Interviewer: The target is a SWIM-type domain-containing protein: MSANTIRKAKKLVEAGGVVKLEDDLFQVKSSSNPEQSYIVTSDTCECPGFKNFYKFHHGKGLKANCSHLEAIRIFKKENS

The starting binder is a nanobody, numbered sequentially along its chain: QVQLQESGGGLVQAGGSLRLSCAASGSISSLNYVGWYRQAPGKQRELVAHSFNNGITYYADSVKGRFTISRDNAKNTVYLQMNSLKPEDTAVYYCNALEVRRGFPLAKYWGQGTQVTVSS

The two are predicted to dock like this:
Amino acid sequence: MSANTIRKAKKLVEAGGVVKLEDDLFQVKSSSNPEQSYIVTSDTCECPGFKNFYKFHHGKGLKANCSHLEAIRIFKKENS
Amino acid sequence: QVQLQESGGGLVQAGGSLRLSCAASGSISSLNYVGWYRQAPGKQRELVAHSFNNGITYYADSVKGRFTISRDNAKNTVYLQMNSLKPEDTAVYYCNALEVRRGFPLAKYWGQGTQVTVSS
Repeated sequence: MSANTIRKAKKLVEAGGVVKLEDDLFQVKSSSNPEQSYIVTSDTCECPGFKNFYKFHHGKGLKANCSHLEAIRIFKKENS
Repeated sequence: QVQLQESGGGLVQAGGSLRLSCAASGSISSLNYVGWYRQAPGKQRELVAHSFNNGITYYADSVKGRFTISRDNAKNTVYLQMNSLKPEDTAVYYCNALEVRRGFPLAKYWGQGTQVTVSS
């Protein structure tokens, strides 16, 4: 996973861009557009980047990722 | 005010099939996230499957290959097709939804639940 993905995730958490809606259900702001947000679970995200990864790698058994997924992981660890 | 309504539950023999529906009405104009959850007596509620409006789906390992989620956006309805049902699938099934609109946080909605009973 790229260092840029992790950097974006940390910034999202620090800026208050992660909110928990339910157990295993979160809303995370976009790094590039603060008026945009995405719904995120532990394993999936609705963002275009995750969808593109999912589309090309789903049949290969590879797990898709994005900065929003990393952000909820950081959020959970810091708020557990 | 009308929110979410589950339907399609009932009693079925092991190996049988049921199709659950989660329909939005009233002030809910469209669905983004829909999650199907279930709760058996004496257990915590668990996520079974979910669907995003963009076509990405998720299934819990216990139902993967047996359950299929689908959407009819024109009817504001999400379905859960449950095949090869087992007694362990016996539970009250709930849908949880977020609508397509702006907000941080988004409003969430729960249905009242529908009972599924699988006899051996």

What does the site look like?

Designer: The target offers a strand surface including Leu21, Glu22, Leu25 and Ile39, a loop from Thr44 to Cys47, and a helix bearing Phe50, Lys51 and Tyr54. The binder's CDR2 meets the loop and helix, while CDR1 and CDR3 lie mainly against the strands. All structures and binding changes here are computed predictions, not observations.

Interviewer: Each round builds on the baseline, the best binder so far. What do p.Phe52Ile, p.Asn54Tyr and p.Phe104Val do?

Designer: They are predicted to be very damaging, and no reliable complex emerges. In CDR2, Phe52 covers target Ile39 and the loop, while Asn54 hydrogen-bonds to the backbone of target Glu46. Phe104 in CDR3 lies around target Val19. Any of these changes could be responsible.

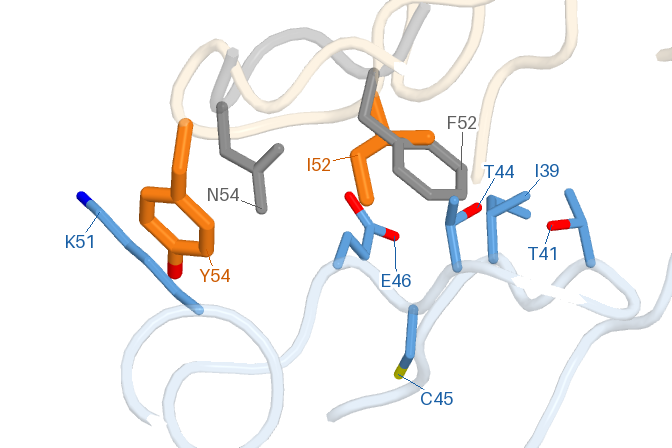
p.Phe52Ile and p.Asn54Tyr near target Ile39, Glu46 and Lys51, with old side chains gray, new ones orange and target residues blue. The close-ups each come from a single predicted structure, whose polar contacts are dashed; some don't hold up in repeat predictions, and the text doesn't count them.

Interviewer: What about p.Phe52Ile with p.Leu98Met and p.Leu106Val?

Designer: Predicted affinity falls steeply, again without a dependable pose. Both original CDR3 leucines touch target Ile39, as does Phe52, so the changes may together disturb a shared hydrophobic patch.

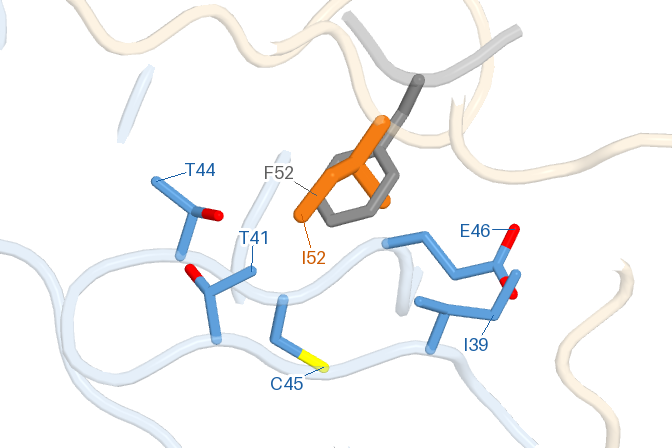
p.Phe52Ile, laid onto the earlier design's pose, near target Ile39, Thr44 and Glu46.

Interviewer: And p.Ile56Leu, p.Val100Ile and p.Arg101Ala?

Designer: These are predicted to be tolerated, with about the same affinity, so the baseline stays. Leu56 in CDR2 loses target Thr44 but keeps Phe50, Lys51 and Tyr54, which suggests this helix face accepts another aliphatic shape. CDR3 positions 100 and 101 make no lasting contact before or after.

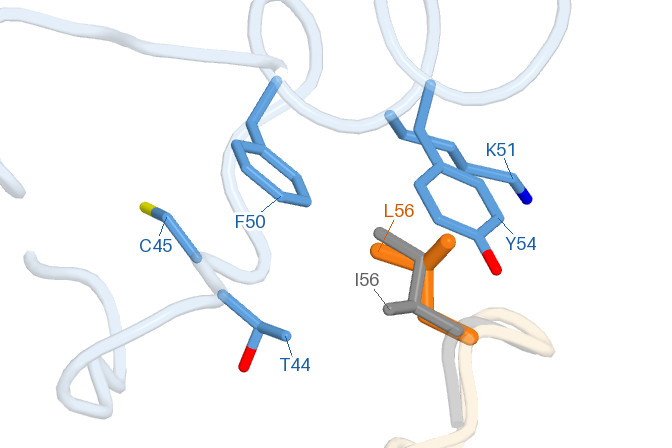
p.Ile56Leu beside target Thr44, Phe50, Lys51 and Tyr54.

Interviewer: How do p.Asn32Lys, p.Tyr58Pro and p.Gly103Pro fare?

Designer: The variant is predicted to bind much more weakly. Lys32 in CDR1 trades a hydrogen bond with target Glu46 for a salt bridge, and Pro58 meets target Thr44. But Pro103 loses glycine's backbone bond to target Gln27, and binder His50 loses its bonds to target Thr41 and Thr44. The rigid prolines may distort their surroundings.

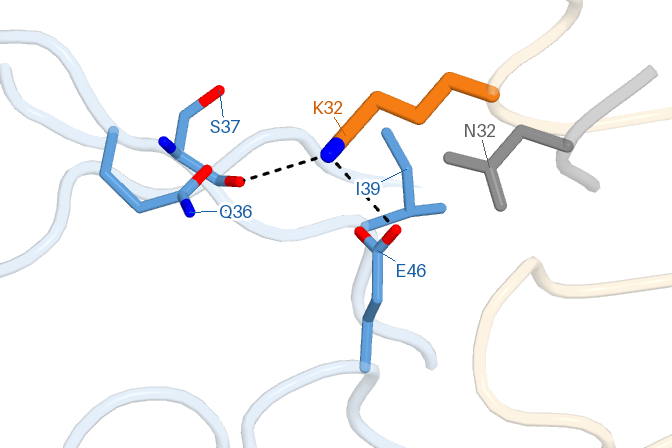
p.Asn32Lys near target Ser37, Ile39 and Glu46.

Interviewer: What follows from p.Tyr33Val, p.His50Asn and p.Arg102Glu?

Designer: A large fall in predicted affinity, with no trustworthy placement. Tyr33 in CDR1 covers target Leu25 and Ile39, and His50 in CDR2 bonds to the target threonines, so shorter replacements may not reach. Glu102 also reverses a charge that pairs with target Glu35.

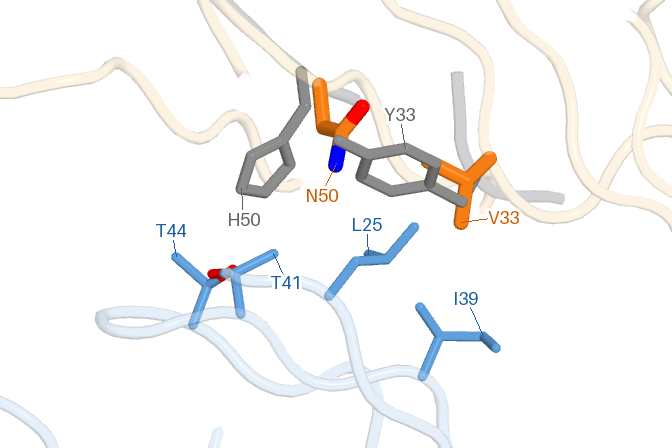
p.His50Asn and p.Tyr33Val near target Leu25, Ile39, Thr41 and Thr44.

Interviewer: Next come p.Phe52Leu, p.Val100Ile and p.Phe104Leu.

Designer: They are predicted to be advantageous and become the baseline. Leu52 stays against the target loop but leaves Ile39, while Ile100 now reaches target Tyr38 and Ile39. Binder Asn54 adds a bond to the backbone of target Cys45. Leu104 gives up phenylalanine's contacts, so those appear dispensable. Ile100 made no contact in its earlier combination, so the gain may depend on these changes acting together.

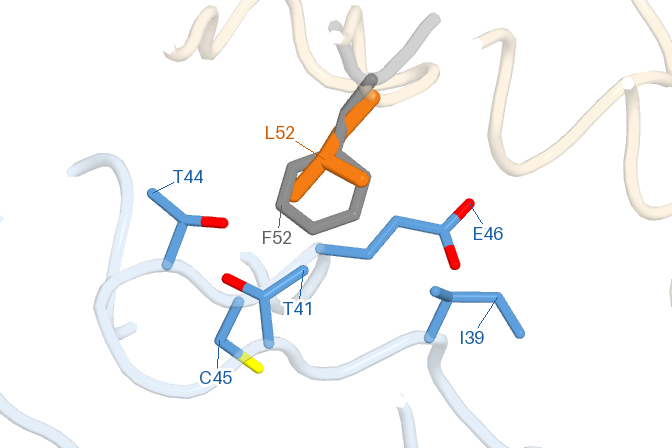
p.Phe52Leu beside target Ile39, Thr44, Cys45 and Glu46.

Interviewer: What happens with p.His50Asp and p.Asn54Asp?

Designer: The pair is predicted to be severely damaging, leaving the pose unresolved. His50 rests against target Thr41 and Thr44, and Asn54 bonds to the loop's backbone. Aspartate lacks asparagine's side-chain hydrogen donor, and added negative charge probably sits poorly near target Asp43 and Glu46.

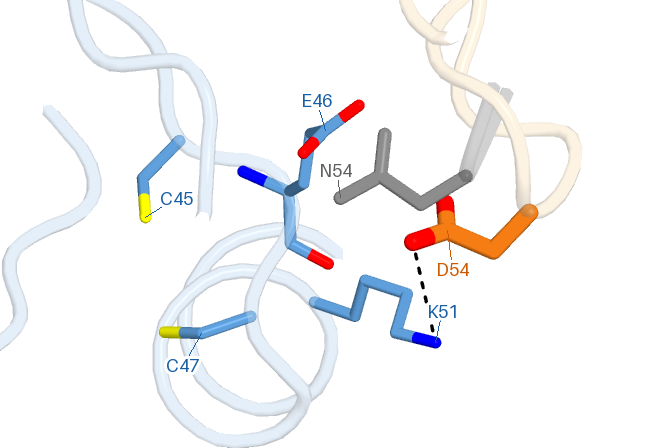
p.Asn54Asp near target Cys45, Glu46, Cys47 and Lys51.

Interviewer: And p.Leu52Ile, p.Glu99Arg and p.Ile100Ser?

Designer: Predicted affinity drops sharply, and no credible complex forms. Glu99 has no stable target partner, but serine removes the hydrophobic bulk that Ile100 sets against target Tyr38 and Ile39. Isoleucine branches closer to the backbone than leucine, which may hinder its fit against the target loop.

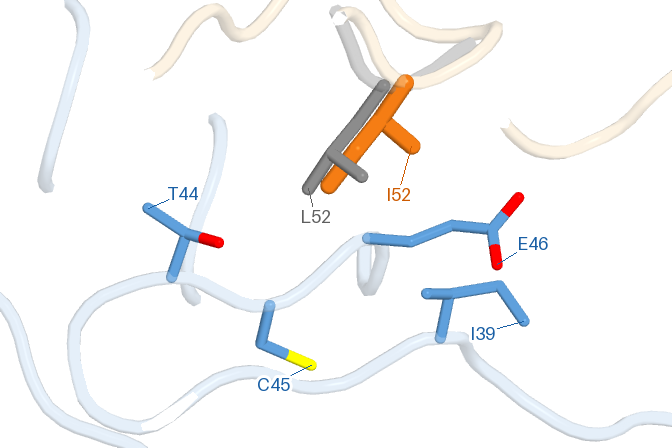
p.Leu52Ile beside target Ile39, Thr44, Cys45 and Glu46.

Interviewer: How about p.Asn53Thr, p.Ile56Thr and p.Leu98Ile?

Designer: This design is predicted to bind far more weakly. Thr53 in CDR2 gains a hydrogen bond to target Glu46, but Thr56 loses target Thr44 and Ile98 loses target Ile39. Framework Arg45 also loses its salt bridge to target Glu22. A polar group at 56 may suit the helix's aromatic rings poorly.

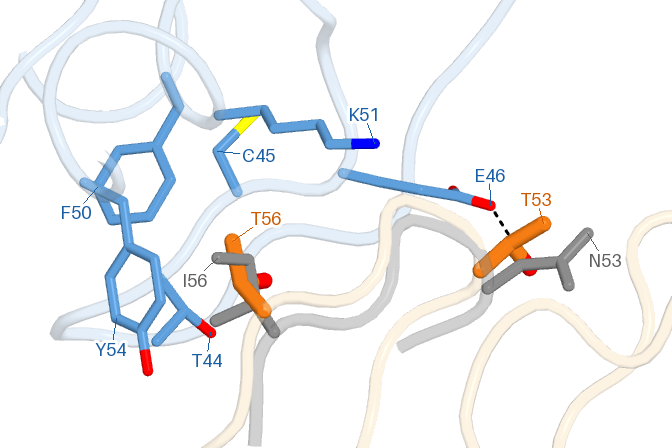
p.Ile56Thr and p.Asn53Thr near target Thr44, Glu46, Phe50 and Tyr54.

Interviewer: What do p.Tyr33Leu and p.Leu106Gln bring?

Designer: They are predicted to be highly damaging. Leu33 keeps target Ile39 but no longer reaches Leu25. Gln106 still touches target Leu21, though with a polar side chain, and binder Arg45 again loses its salt bridge. Poorer coverage of the hydrophobic strand surface is a plausible cause.

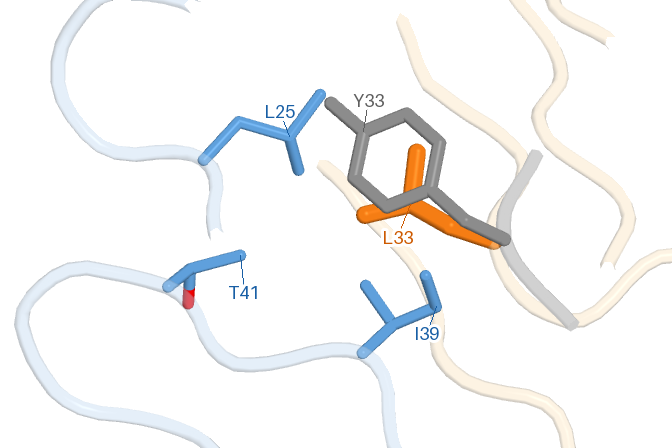
p.Tyr33Leu near target Leu25, Ile39 and Thr41.

Interviewer: Then p.Asn32Asp and p.Ile56Glu?

Designer: Predicted affinity falls a long way, with no settled pose. Asn32 hydrogen-bonds to target Glu46, which would likely repel aspartate. Glu56 puts a charge where isoleucine lies against target Phe50 and Tyr54.

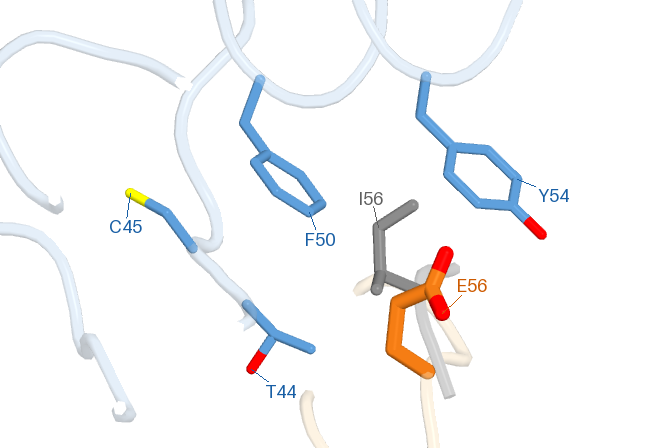
p.Ile56Glu near target Thr44, Phe50 and Tyr54.

Interviewer: What of p.Asn53Ser and p.Lys108Arg?

Designer: The variant is predicted to bind more tightly and becomes the baseline. Ser53 hydrogen-bonds to target Glu46, which asparagine only grazed. Arg108 in CDR3 turns a marginal contact into a salt bridge with target Glu22. Framework Tyr37 also bonds to that glutamate, while binder Arg45 lets go. Both new side chains suit acidic partners, so either could contribute.

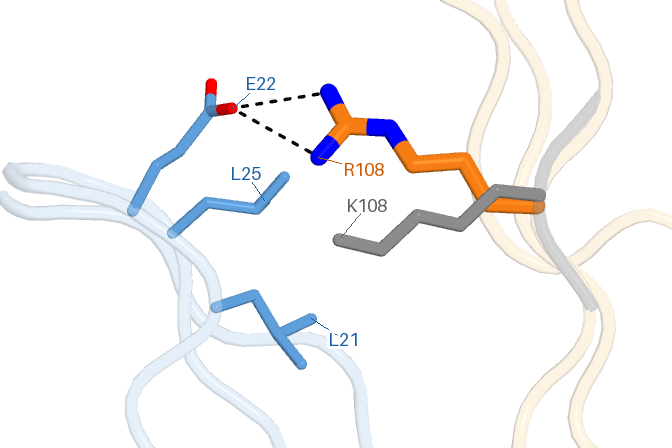
p.Lys108Arg near target Leu21, Glu22 and Leu25.

Interviewer: And p.Leu52Ile, p.Ile100Pro and p.Arg101Leu?

Designer: They are predicted to be very damaging, and the placement is uncertain. Arg101 has no regular target contact, but proline replaces Ile100 against target Tyr38 and Ile39 and may bend CDR3. Every variant with Ile52 so far lacks a reliable pose, although it never comes alone.

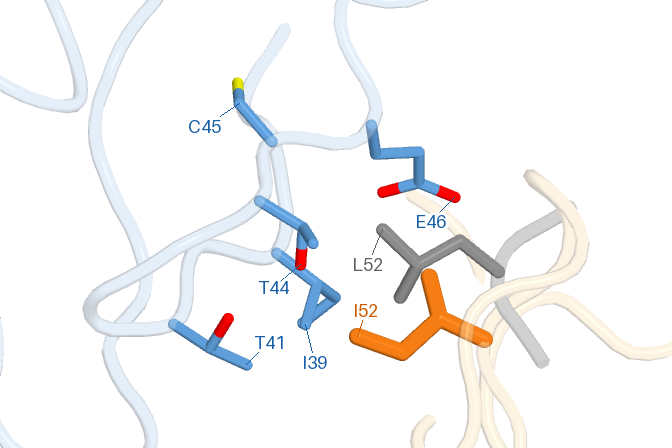
p.Leu52Ile near target Ile39, Thr41, Thr44 and Glu46.

Interviewer: What about p.Ser53Lys, p.Leu98Met and p.Leu106Ser?

Designer: Predicted affinity falls heavily. Lys53 touches target Glu46 but loses serine's hydrogen bond and forms no salt bridge. Met98 shifts from target Ile39 toward Leu21, and binder Tyr37 releases target Glu22. Ser106 gains a bond to target Gln27, which apparently cannot offset the losses.

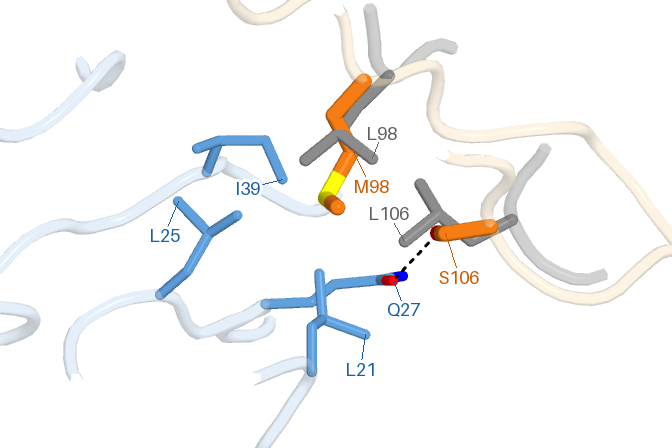
p.Leu98Met and p.Leu106Ser near target Leu21, Leu25, Gln27 and Ile39.

Interviewer: How do p.Leu52Phe, p.Arg101Leu and p.Pro105Asn compare?

Designer: This variant is predicted to bind more weakly. Phe52 regains target Ile39, Leu101 stays unengaged, and Asn105 just brushes target Gln27. CDR3 gains backbone bonds to the target, while binder His50 loses Thr44. The contacts do not readily explain the decline.

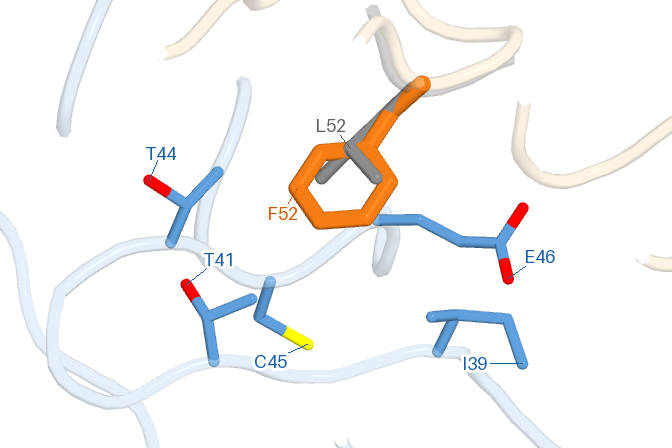
p.Leu52Phe beside target Ile39, Thr44, Cys45 and Glu46.

Interviewer: And p.Ile56Val, p.Tyr58Gly and p.Leu98Ile?

Designer: Predicted affinity rises, making this the baseline. Val56 keeps target Thr44 and the helix contacts, Ile98 holds target Leu25 and Ile39, and Gly58 sheds a ring that only skimmed target Asp43. Binder His50 now hydrogen-bonds to target Thr44, and Leu52 reaches target Ile39. Trimming CDR2 may let it settle better. Ile98 also appeared in a much poorer combination, so context seems to matter.

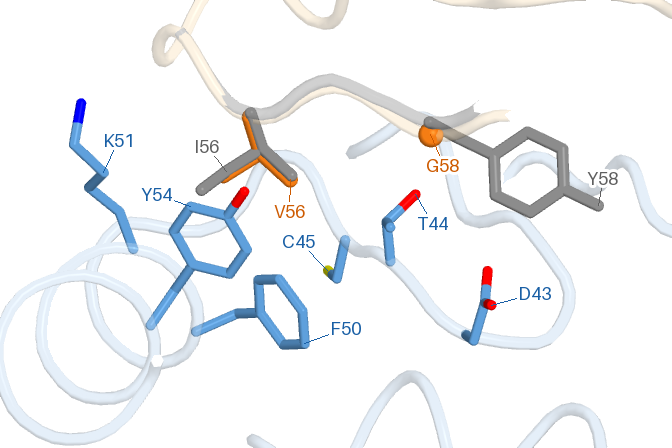
p.Ile56Val and p.Tyr58Gly near target Asp43, Thr44, Phe50 and Tyr54.

Interviewer: What happens with p.Asn54Phe and p.Arg108Gly?

Designer: They are predicted to be strongly damaging, and the pose shifts. Phe54 reaches target Phe50 and Tyr54 but forfeits the bonds to the backbone of Cys45, Glu46 and Cys47. Gly108 loses the salt bridge to target Glu22, though binder Arg45 resumes one. Added hydrophobic contact seems a poor substitute for these polar anchors.

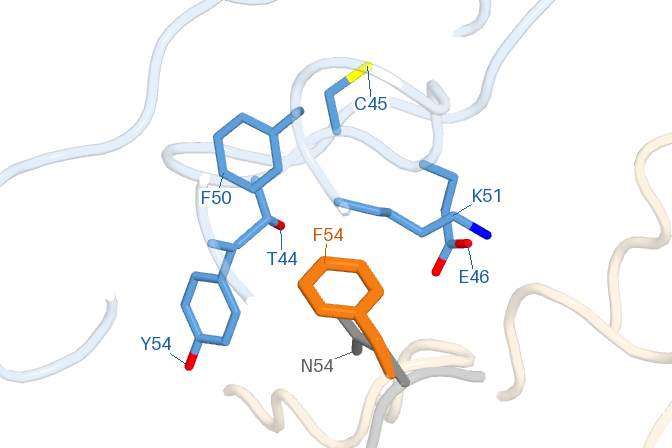
p.Asn54Phe near target Glu46, Phe50 and Tyr54, with the old binder laid onto the new pose.

Interviewer: What about p.Tyr33Phe and p.Val56Asn?

Designer: The design is predicted to bind much more weakly. Phe33 retains target Leu25 and Ile39, whereas Asn56 keeps only target Phe50, losing Thr44, Lys51 and Tyr54. That points toward polarity at 56, though the missing tyrosine hydroxyl could also matter.

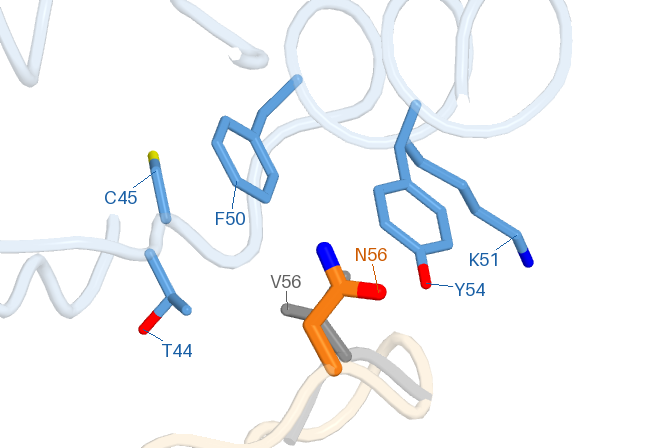
p.Val56Asn near target Thr44, Phe50, Lys51 and Tyr54.

Interviewer: And p.Leu52Arg, p.Asn54Val and p.Ile98Met?

Designer: Predicted affinity falls markedly. Arg52 forms a salt bridge with target Asp43 and bonds to the threonines, but abandons Ile39, Cys45 and Glu46. Val54 loses the backbone bonds, and binder Val56 slips off target Phe50 and Lys51. Met98 keeps isoleucine's partners, so the trouble probably lies in CDR2.

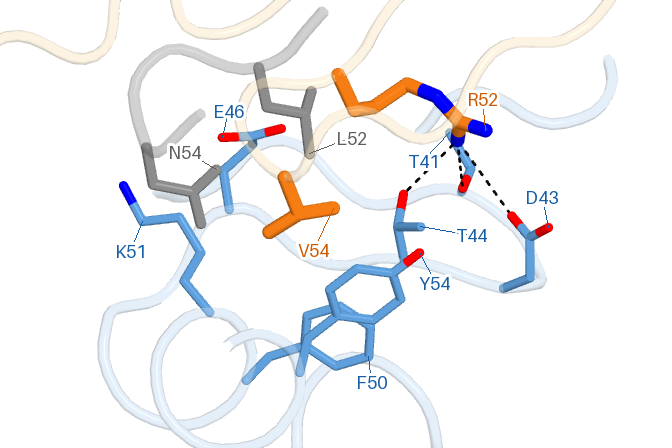
p.Leu52Arg and p.Asn54Val near target Asp43, Thr44, Glu46 and Lys51.

Interviewer: Which design comes out best?

Designer: The one carrying p.Phe52Leu, p.Asn53Ser, p.Ile56Val, p.Tyr58Gly, p.Leu98Ile, p.Val100Ile, p.Phe104Leu and p.Lys108Arg. It has a confidently modelled interface and is predicted to bind far more tightly than the start: QVQLQESGGGLVQAGGSLRLSCAASGSISSLNYVGWYRQAPGKQRELVAHSLSNGVTGYADSVKGRFTISRDNAKNTVYLQMNSLKPEDTAVYYCNAIEIRRGLPLARYWGQGTQVTVSS

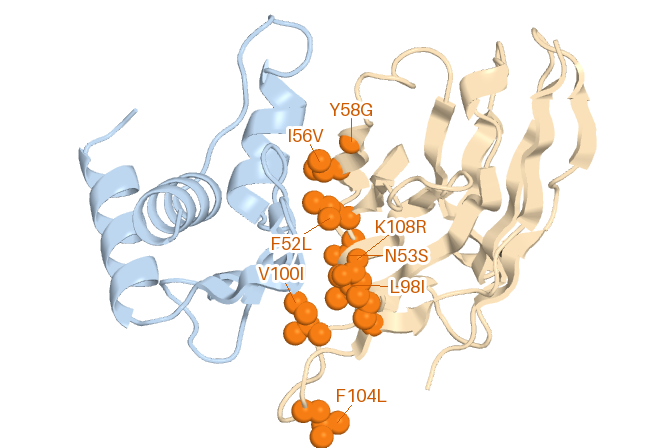
The final complex, with the target pale blue, the binder pale orange and side chains that differ from the start as orange spheres.

Interviewer: So what does this target want from a binder?

Designer: The predictions favor hydrophobic cover for the target's strands, from Tyr33, Ile98, Ile100 and Leu106, with Leu52 spanning target Ile39 and the loop. Position 56 suits a compact aliphatic side chain against the target helix.

They also favor well-placed polar partners: Asn54 for the target loop's backbone, Asn32 and Ser53 for target Glu46, His50 for target Thr44, and Tyr37 and Arg108 for target Glu22.

They disfavor combinations with isoleucine at 52, polar residues at 56, replacements for Asn54 or Tyr33, or new acids near target Glu46. Because the changes come in groups, these preferences are inferences, and a new hydrogen bond or salt bridge is no guarantee of higher predicted affinity when existing contacts are lost.